The target is probable chemoreceptor glutamine deamidase CheD 3 from Geobacter sulfurreducens.

Target sequence: MSRIVSVGISEFKIASAPTILMTYGLGSCVGIALHDPVALTGGLAHTLLPAPVRGMDSMVKSAKFTCWAVDLMVEELIKCGCVAERLVAKLAGGATMFEPQHRTTHSGIGERNVTAAKEALERRGIPLVASDTGDDYGRSLEFNTVTGVITVRALQRPIKRM

Starting nanobody, numbered sequentially along the chain: EVQLVESGGGVVQPGGSLRLSCAASGFTFSSTNMYWYRQAAGIERELIASIFIDGGTRYVDSVKGRFTISRDNSENTMYLQMNSLRAEDTGLYYCAKPPRGFVIGSGSSPDSRFVWGQGTLVTVSS

The predicted pose of the binder on its target:
């Protein structure tokens, strides 16, 4: 009997087999899945923004910010008996949503979220083994802690399993 | 019902050795990752050694080279061989297994991550 548990905006959850973690509403936000395939344990974060603005560094760190979310999950995964060197990452989201078509954009929030996630993963030495990012449509993400597979759904598009 | 029963604790002098055992029942031991934790007075339990179903082991830096985790799947028992004991090794030692299908959010208690034994006391004193 599989248990499906939601991960809300600006939060993360850690779960072990056979739990399935799910999140909705990945527009310019990113979903970051981390998995230890030996411990059969992983985490899913649904971030909101790439990084805090200057002067907000006195806040309690949370998964609201993509630059912190990976570190927070890794800390909790290690406490659950995961091995940092076994972690692999998968990423979805980071779309360009609701921007005017004629506006010149240097870098949108979606693109910056994806970059922040990749940089955070690289700093931790965690390989990003699959991604479905960018474009202009919203996504949902389902993460199976048994298999490490993520399933990405978007309106009127084929389901991606990776 | 899952049961984890630690034994082998006691009083030793610095430099001494102890071997802890964790007798397990109520689950498929050979397909379960197993862990040793310790708890000093007034602080939270800390993970010190791990043994995985693939045979791999991991240790925190403070016990590397002194402690050895092992398992005997035919006897459903995990062991911790503790050598070169120091005063800072004093504490309650727990074996632990992950509960099936746990979920924790940000800020959840570490104790909810595992099924615990009752603990065995190790005292290292001169």
């Amino acid at each position: 009997m599989s248990r499906i548990v939601s991960v809300g905006i600006s939060e993360f959850k850690i779960a072990s087999a056979p739990t399935i973690l799910m999140t909705y509403g990945l527009g310019s936000c990113v979903g970051i899945a981390l998995h230890d395939p030996v411990a059969l344990t992983g985490g899913l974060a649904h971030t909101l923004l790439p990084a805090p603005v200057r002067g907000m560094d006195s806040m309690v760190k949370s998964a609201k910010f993509t630059c912190w979310a990976v570190d927070l999950m890794v800390e909790e995964l290690i406490k659950c008996g995961c091995v940092a060197e076994r972690l692999v990452a998968k990423l979805a989201g980071g779309a360009t949503m609701f921007e005017p078509q004629h506006r010149t954009t240097h870098s949108g929030i979606g693109e910056r979220n994806v970059t922040a996630a990749k940089e955070a993963l690289e700093r931790r030495g965690i390989p990003l083994v699959a991604s479905d990012t960018g474009d202009d449509y919203g996504r949902s993400l389902e993460f199976n802690t048994v298999t490490g597979v993520i399933t990405v759904r978007a309106l009127q598009r084929p389901i991606k399993r990776m | 019902e899952v049961q984890l029963v630690e034994s082998g604790g006691g009083v030793v002098q610095p430099g001494g050795s102890l071997r802890l055992s964790c007798a397990a029942s109520g689950f498929t031991f050979s397909s379960t990752n197993m862990y040793w934790y310790r708890q000093a007075a007034g602080i939270e339990r800390e993970l010190i050694a791990s043994i995985f179903i693939d045979g791999g082991t991991r240790y925190v830096d403070s016990v590397k080279g002194r402690f050895t985790i092992s398992r005997d799947n035919s006897e459903n028992t995990m062991y911790l061989q503790m050598n070169s004991l120091r005063a800072e090794d004093t504490g309650l030692y727990y074996c632990a297994k992950p509960p099936r299908g746990f979920v924790i959010g940000s800020g959840s208690s570490p104790d909810s991550r595992f099924v615990w034994g009752q603990g065995t006391l190790v005292t290292v004193s001169s």

All structures and outcomes here are computational predictions, and none has been checked by experiment.

With p.Gly101Asn + p.Ser108Val + p.Arg113Pro, all in CDR3, the nanobody is predicted to bind worse. Before the swaps, the Gly101 backbone hydrogen-bonds to target Ser16, Ala17 and Thr19, Arg113 forms a salt bridge with target Glu76, and Ser108 has no stable partner. A side chain at 101 may crowd that close backbone approach, but the new design cannot be placed reliably. The starting nanobody remains the parent sequence.

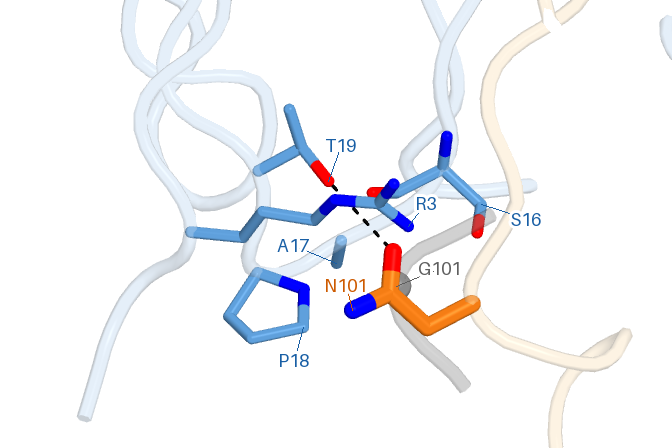
The p.Gly101Asn swap near target Ser16, Ala17 and Thr19, with the old side chain gray, the new one orange and target residues blue. Here and below, any dashes link polar atoms that lie close in one sampled model; the discussion ignores those that don't recur across predictions.

The design p.Val103Thr + p.Ile104Leu + p.Arg113Ile is a far better predicted binder and becomes the parent sequence. In CDR3, Thr103 keeps target Lys13 but trades packing against Val5 and Thr19 for a hydrogen bond to Arg3. Leu104 retains the backbone hydrogen bond to target Ile14 without isoleucine's side-chain packing, and Ile113 gives up arginine's contacts with target Glu76, Lys79 and Cys80. These changes are mostly losses and do not explain the gain.

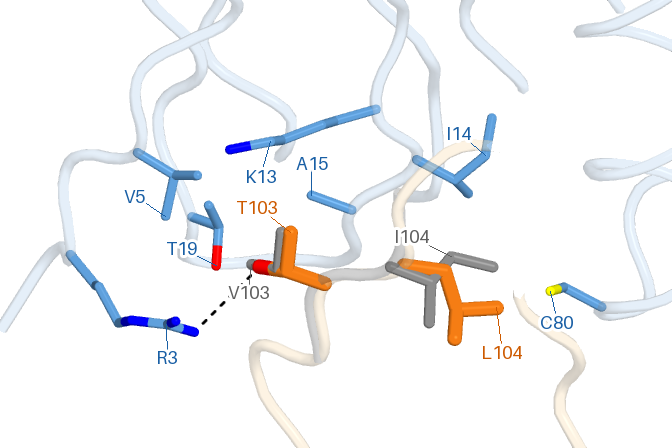
The p.Val103Thr + p.Ile104Leu swaps with target Arg3, Val5, Lys13 and Ile14.

After p.Tyr35Leu + p.Gly101Ser, the modelled interaction gets much weaker, and neither swap is kept. In the parent sequence, CDR1 Tyr35 lies against target Gly81, while Gly101 bonds to target Arg3, Ser16, Ala17 and Thr19. Leucine may cover the glycine less well than a flat ring, or serine may crowd the loop, though the new arrangement is uncertain.

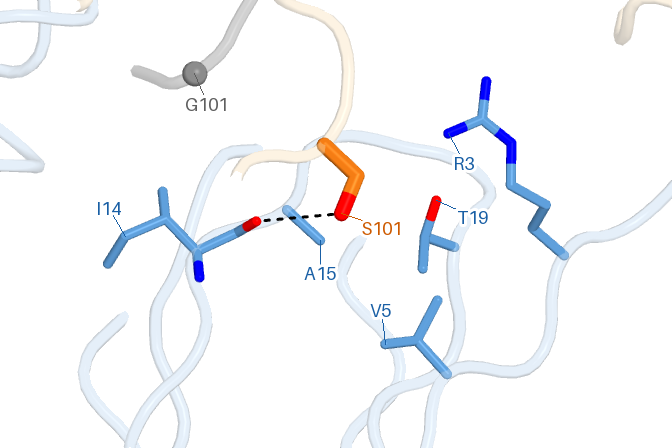
The p.Gly101Ser swap with target Arg3, Ile14 and Thr19, the old binder overlaid on the new pose.

Combining p.Thr103Val + p.Ser106Pro + p.Phe114Arg gives a much poorer predicted binder, so the parent sequence stands. Its Thr103 bonds to target Arg3, Ser106 pairs backbones with target Phe12, and Phe114 rests on target Cys80. No dependable complex emerges. Proline could distort the CDR3 backbone pairing, and arginine puts charge where a nonpolar ring sits.

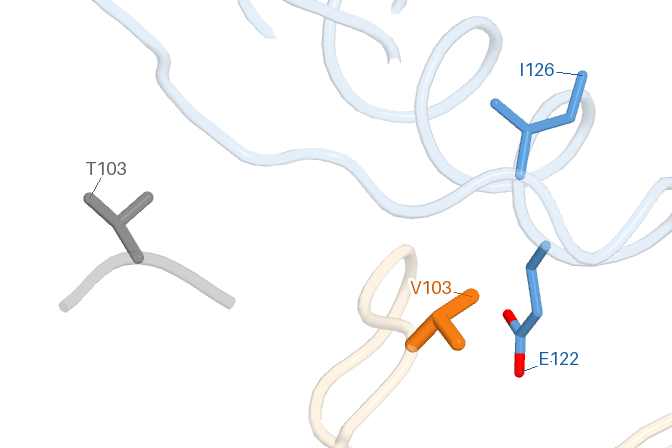
The p.Thr103Val swap with target Glu122 and Ile126, the old binder overlaid on the new pose.

The design p.Asn33Phe + p.Arg58Phe + p.Leu104Ile is predicted to bind far worse and is dropped. CDR1 Asn33 only grazes target Val38 and Ala39, where a ring may not fit. In CDR2, phenylalanine cannot reproduce the salt bridge from Arg58 to target Glu85, while Ile104 restores the starting residue opposite target Ile14. Without a trustworthy structure, the cause stays open.

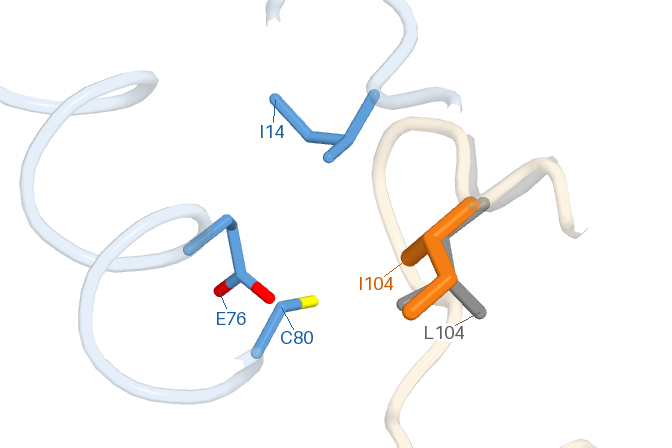
The p.Leu104Ile swap with target Ile14, Glu76 and Cys80.

With p.Asn33Met + p.Phe114Ile, the modelled interaction becomes far weaker, leaving the parent sequence unchanged. Methionine lengthens the side chain beside target Val38 and Ala39, and a branched isoleucine replaces the ring on target Cys80. Either could spoil the fit, but the binder's placement is too uncertain to tell.

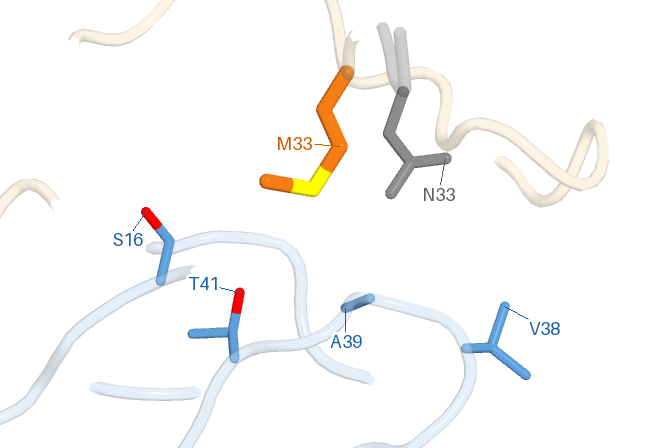
The p.Asn33Met swap with target Val38, Ala39 and Thr41.

On its own, p.Thr103Val makes a slightly better predicted binder and is carried forward. Valine loses the hydrogen bond to target Arg3, regains packing against Val5 and stays on Lys13. Since threonine and valine are similar in shape, this spot seems mildly to prefer a nonpolar group. The earlier large gain therefore probably comes from Leu104, Ile113 or both.

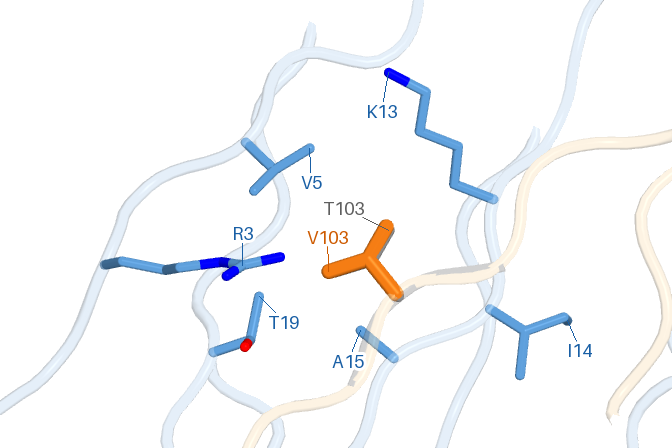
The p.Thr103Val swap with target Arg3, Val5 and Lys13.

The swaps p.Ser50Gln + p.Gly101Met + p.Leu104Trp weaken the modelled interaction greatly and are discarded. All add bulk: at CDR2 Ser50, which skims target Gly81, and at Gly101 and Leu104, whose backbones pair with target Ala17 and Ile14, respectively. Crowding is plausible, although there is no reliable pose to confirm it.

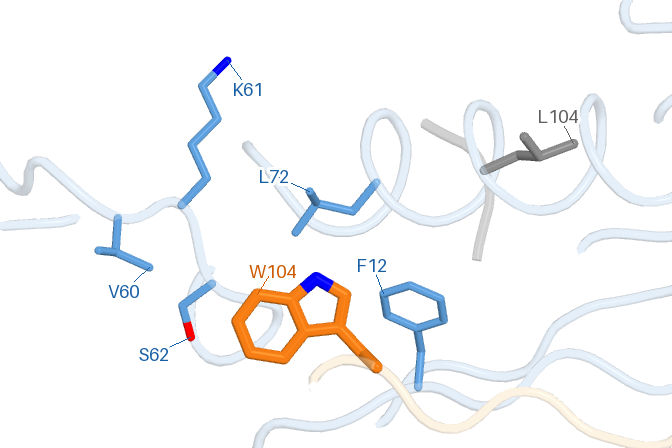
The p.Leu104Trp swap with target Phe12, Lys61 and Leu72, the old binder overlaid on the new pose.

Carrying p.Phe52Tyr + p.Gly101Ser + p.Leu104Ile, the nanobody is predicted to bind much worse, and the parent sequence stays. CDR2 Tyr52 preserves the packing on target Val38, Val83 and Arg86 and adds a hydrogen bond to the Gly81 backbone. Ile104 still pairs with target Ile14. Ser101, however, bonds only to target Thr19, losing Ser16 and Ala17, and its neighbours Arg100 and Phe102 come away from target Pro18 and Ile14. This suggests that even a small side chain at 101 displaces the loop, though that swap is not isolated.

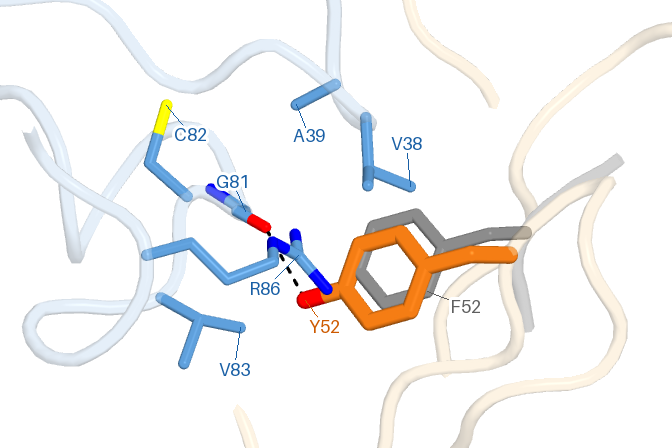
The p.Phe52Tyr swap with target Val38, Gly81, Val83 and Arg86.

The single swap p.Arg100Tyr leaves predicted binding about the same and is not adopted. Either side chain at this CDR3 position leans on target Pro18, so a ring apparently serves as well as arginine's long stem. Elsewhere, a salt bridge between binder Glu44 and target Lys79 disappears.

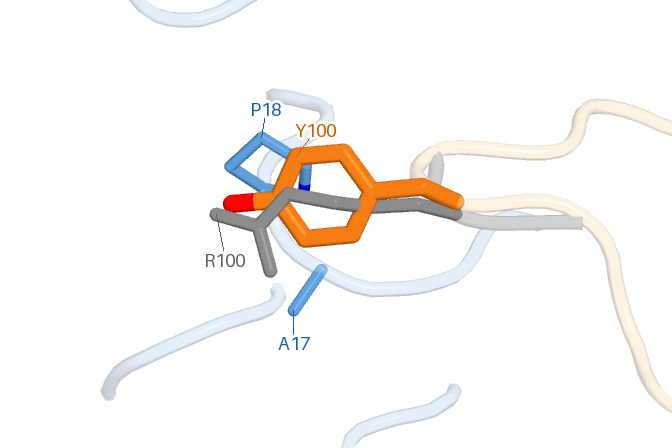
The p.Arg100Tyr swap with target Ala17 and Pro18.

The design p.Phe52Trp + p.Gly101Asp + p.Val103Trp is a far poorer predicted binder and is set aside. Tryptophan may be too large where Phe52 meets target Val38, Val83 and Arg86, or where Val103 meets target Val5 and Lys13. Aspartate also brings bulk and charge to the backbone contact at 101. The model finds no convincing placement.

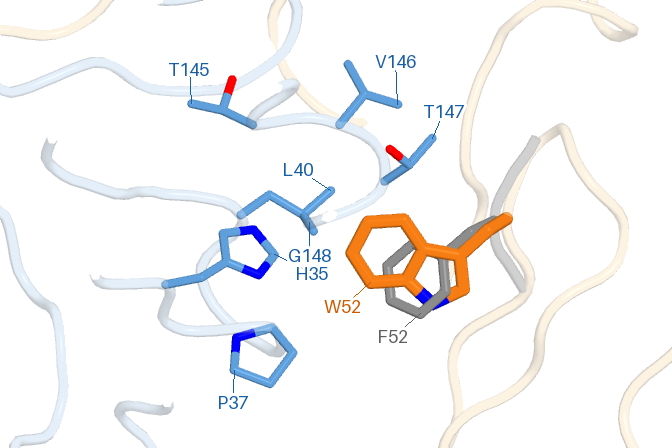
The p.Phe52Trp swap with target His35, Pro37 and Leu40, the old binder overlaid on the new pose.

For p.Asn33Trp + p.Tyr35Thr + p.Phe52Trp, the modelled interaction is much weaker, and the parent sequence is retained. Thr35 no longer reaches target Gly81, and both tryptophans settle against it, with Trp52 leaving target Val38 and Arg86. Framework Tyr37 and Glu44 lose their bonds to target Lys79. New contacts, including a salt bridge from binder Asp54 to target Arg86, apparently do not make up for the rearrangement.

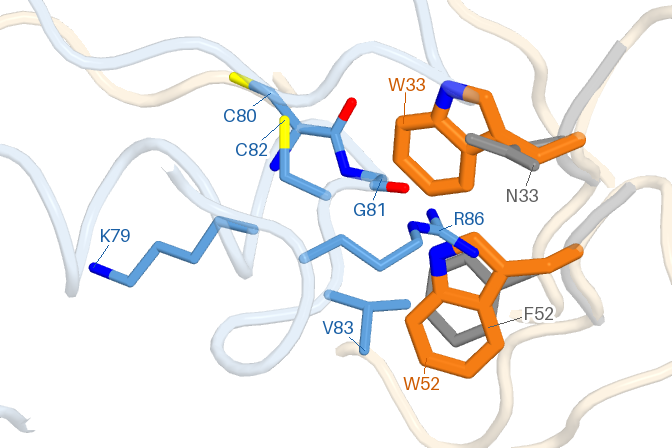
The p.Asn33Trp + p.Phe52Trp swaps with target Cys80, Gly81 and Val83, the old binder overlaid on the new pose.

With p.Arg58Tyr + p.Ser106Tyr, the modelled interaction gets slightly stronger, and both swaps enter the parent sequence. Tyr58 stays on target Val83 but forfeits the Glu85 salt bridge. Tyr106 keeps target Phe12 and also reaches Leu72, while binder Phe52 picks up target Ala39. The added nonpolar contact may outweigh the lost charge pairing, but neither swap can be credited separately.

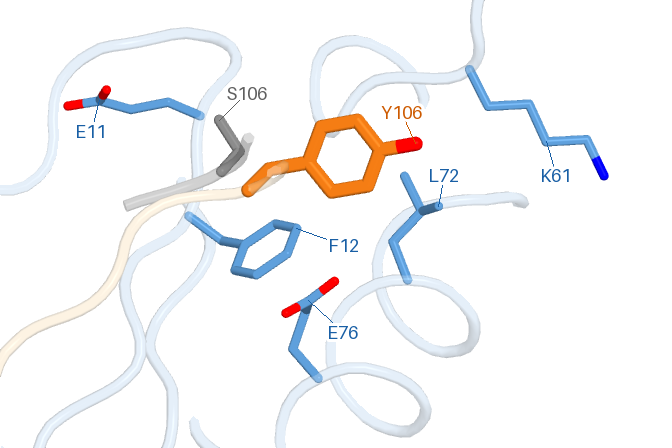
The p.Ser106Tyr swap with target Phe12, Lys61 and Leu72.

The CDR3 pair p.Pro98Lys + p.Leu104Val yields a much poorer predicted binder and is not kept. Pro98 has no lasting contact, whereas Lys98 hydrogen-bonds to target Ala39, Thr41 and Cys80. Val104 adds packing to its backbone bond with target Ile14. Meanwhile, binder Phe102 loses target Ile14, and binder Pro110 loses target Lys79. The contacts do not readily explain so large a drop, though proline may be holding the loop in shape.

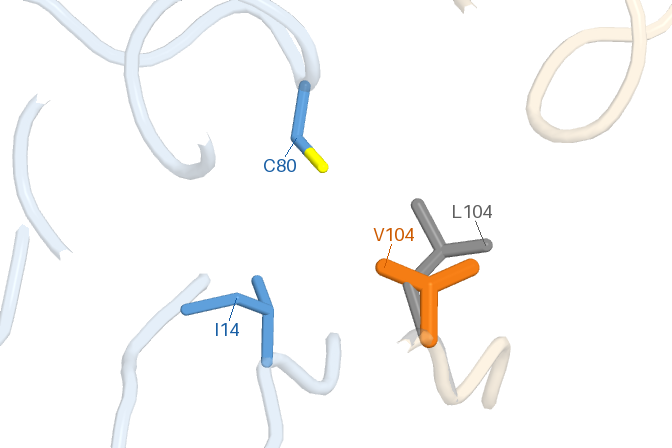
The p.Leu104Val swap with target Ile14 and Cys80.

The design p.Tyr106Ala + p.Pro110Ile + p.Ile113Arg is predicted to bind far worse, so the parent sequence holds. Alanine is probably too short to span target Phe12 and Leu72 as Tyr106 does. Ile110 replaces a rigid proline resting on target Lys79 and Cys80, and Arg113 restores charge where isoleucine has no regular partner. The resulting pose is too doubtful to separate these effects.

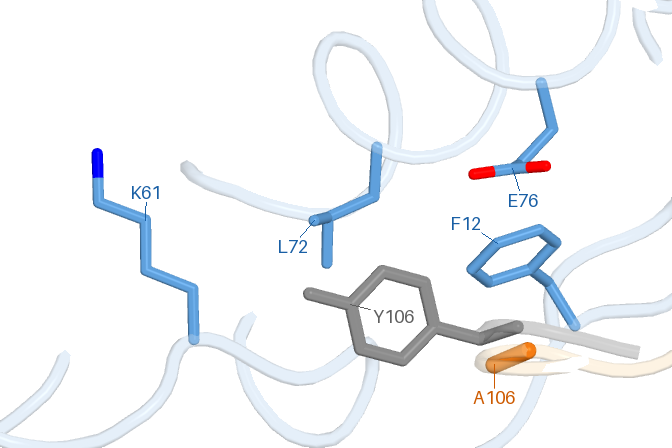
The p.Tyr106Ala swap with target Phe12, Leu72 and Glu76.

After p.Tyr35Val + p.Phe102Asn + p.Leu104Met, the modelled interaction gets far weaker, and the swaps are rejected. They remove the Tyr35 ring from target Gly81 and the Phe102 ring from target Ile14, Ser16 and Cys80, and put a more flexible side chain at 104. Lost aromatic packing is a reasonable guess, as this complex cannot be modelled with confidence.

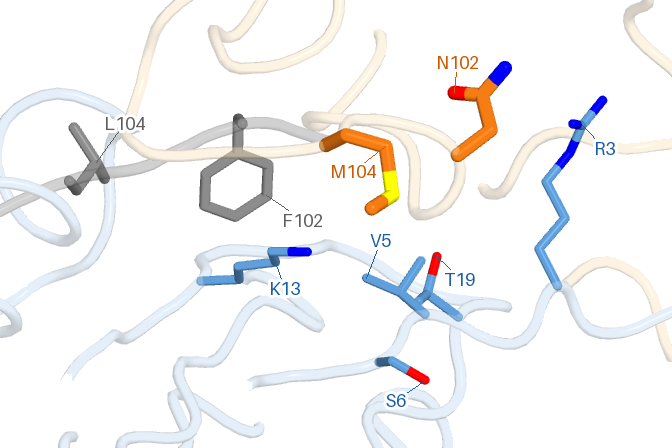
The p.Phe102Asn + p.Leu104Met swaps with target Arg3, Val5 and Lys13, the old binder overlaid on the new pose.

The best design overall carries p.Arg58Tyr + p.Ile104Leu + p.Ser106Tyr + p.Arg113Ile. It is predicted to bind far better than the starting nanobody, and its interface is modelled confidently.

Final sequence: EVQLVESGGGVVQPGGSLRLSCAASGFTFSSTNMYWYRQAAGIERELIASIFIDGGTYYVDSVKGRFTISRDNSENTMYLQMNSLRAEDTGLYYCAKPPRGFVLGYGSSPDSIFVWGQGTLVTVSS

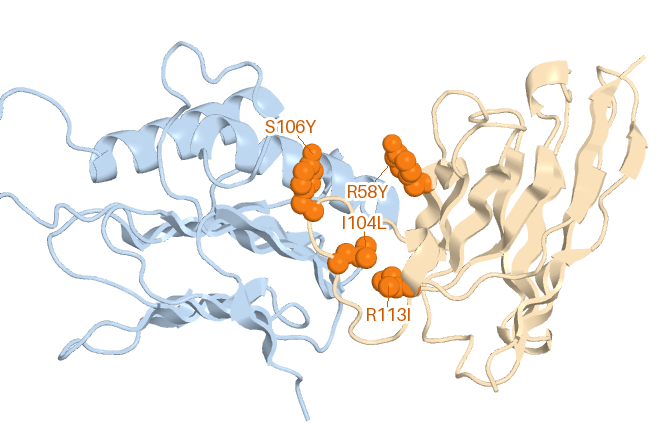
The whole final complex, with the target pale blue, the binder pale orange and side chains that differ from the start as orange spheres.

The predictions favor a binder whose CDR3 pairs backbone to backbone with the target, with Gly101, Phe102 and Leu104 meeting target Ala17, Ser16 and Ile14, respectively. Glycine at 101 and leucine at 104 look worth keeping, since every design replacing either fares worse, although always alongside other swaps. Around them, the favored side chains are largely nonpolar: Phe102 against target Ile14 and Cys80, Val103 against target Val5, Tyr106 across target Phe12 and Leu72, and Pro110 and Phe114 on target Cys80. Binder position 100 accepts arginine or tyrosine, and the salt bridges from 58 and 113 appear dispensable.

Outside CDR3, the models favor aromatic residues, with Tyr35 on target Gly81, Tyr37 bonding to the target Lys79 backbone, and Phe52 and Tyr58 around target Val83. On the evidence of combined swaps, they argue against adding bulk at binder positions 33 and 52, removing the rings at 35, 102 and 114, or replacing the prolines at 98 and 110. Extra hydrogen bonds alone are no sign of better predicted binding when they come at the cost of this packing and backbone pairing.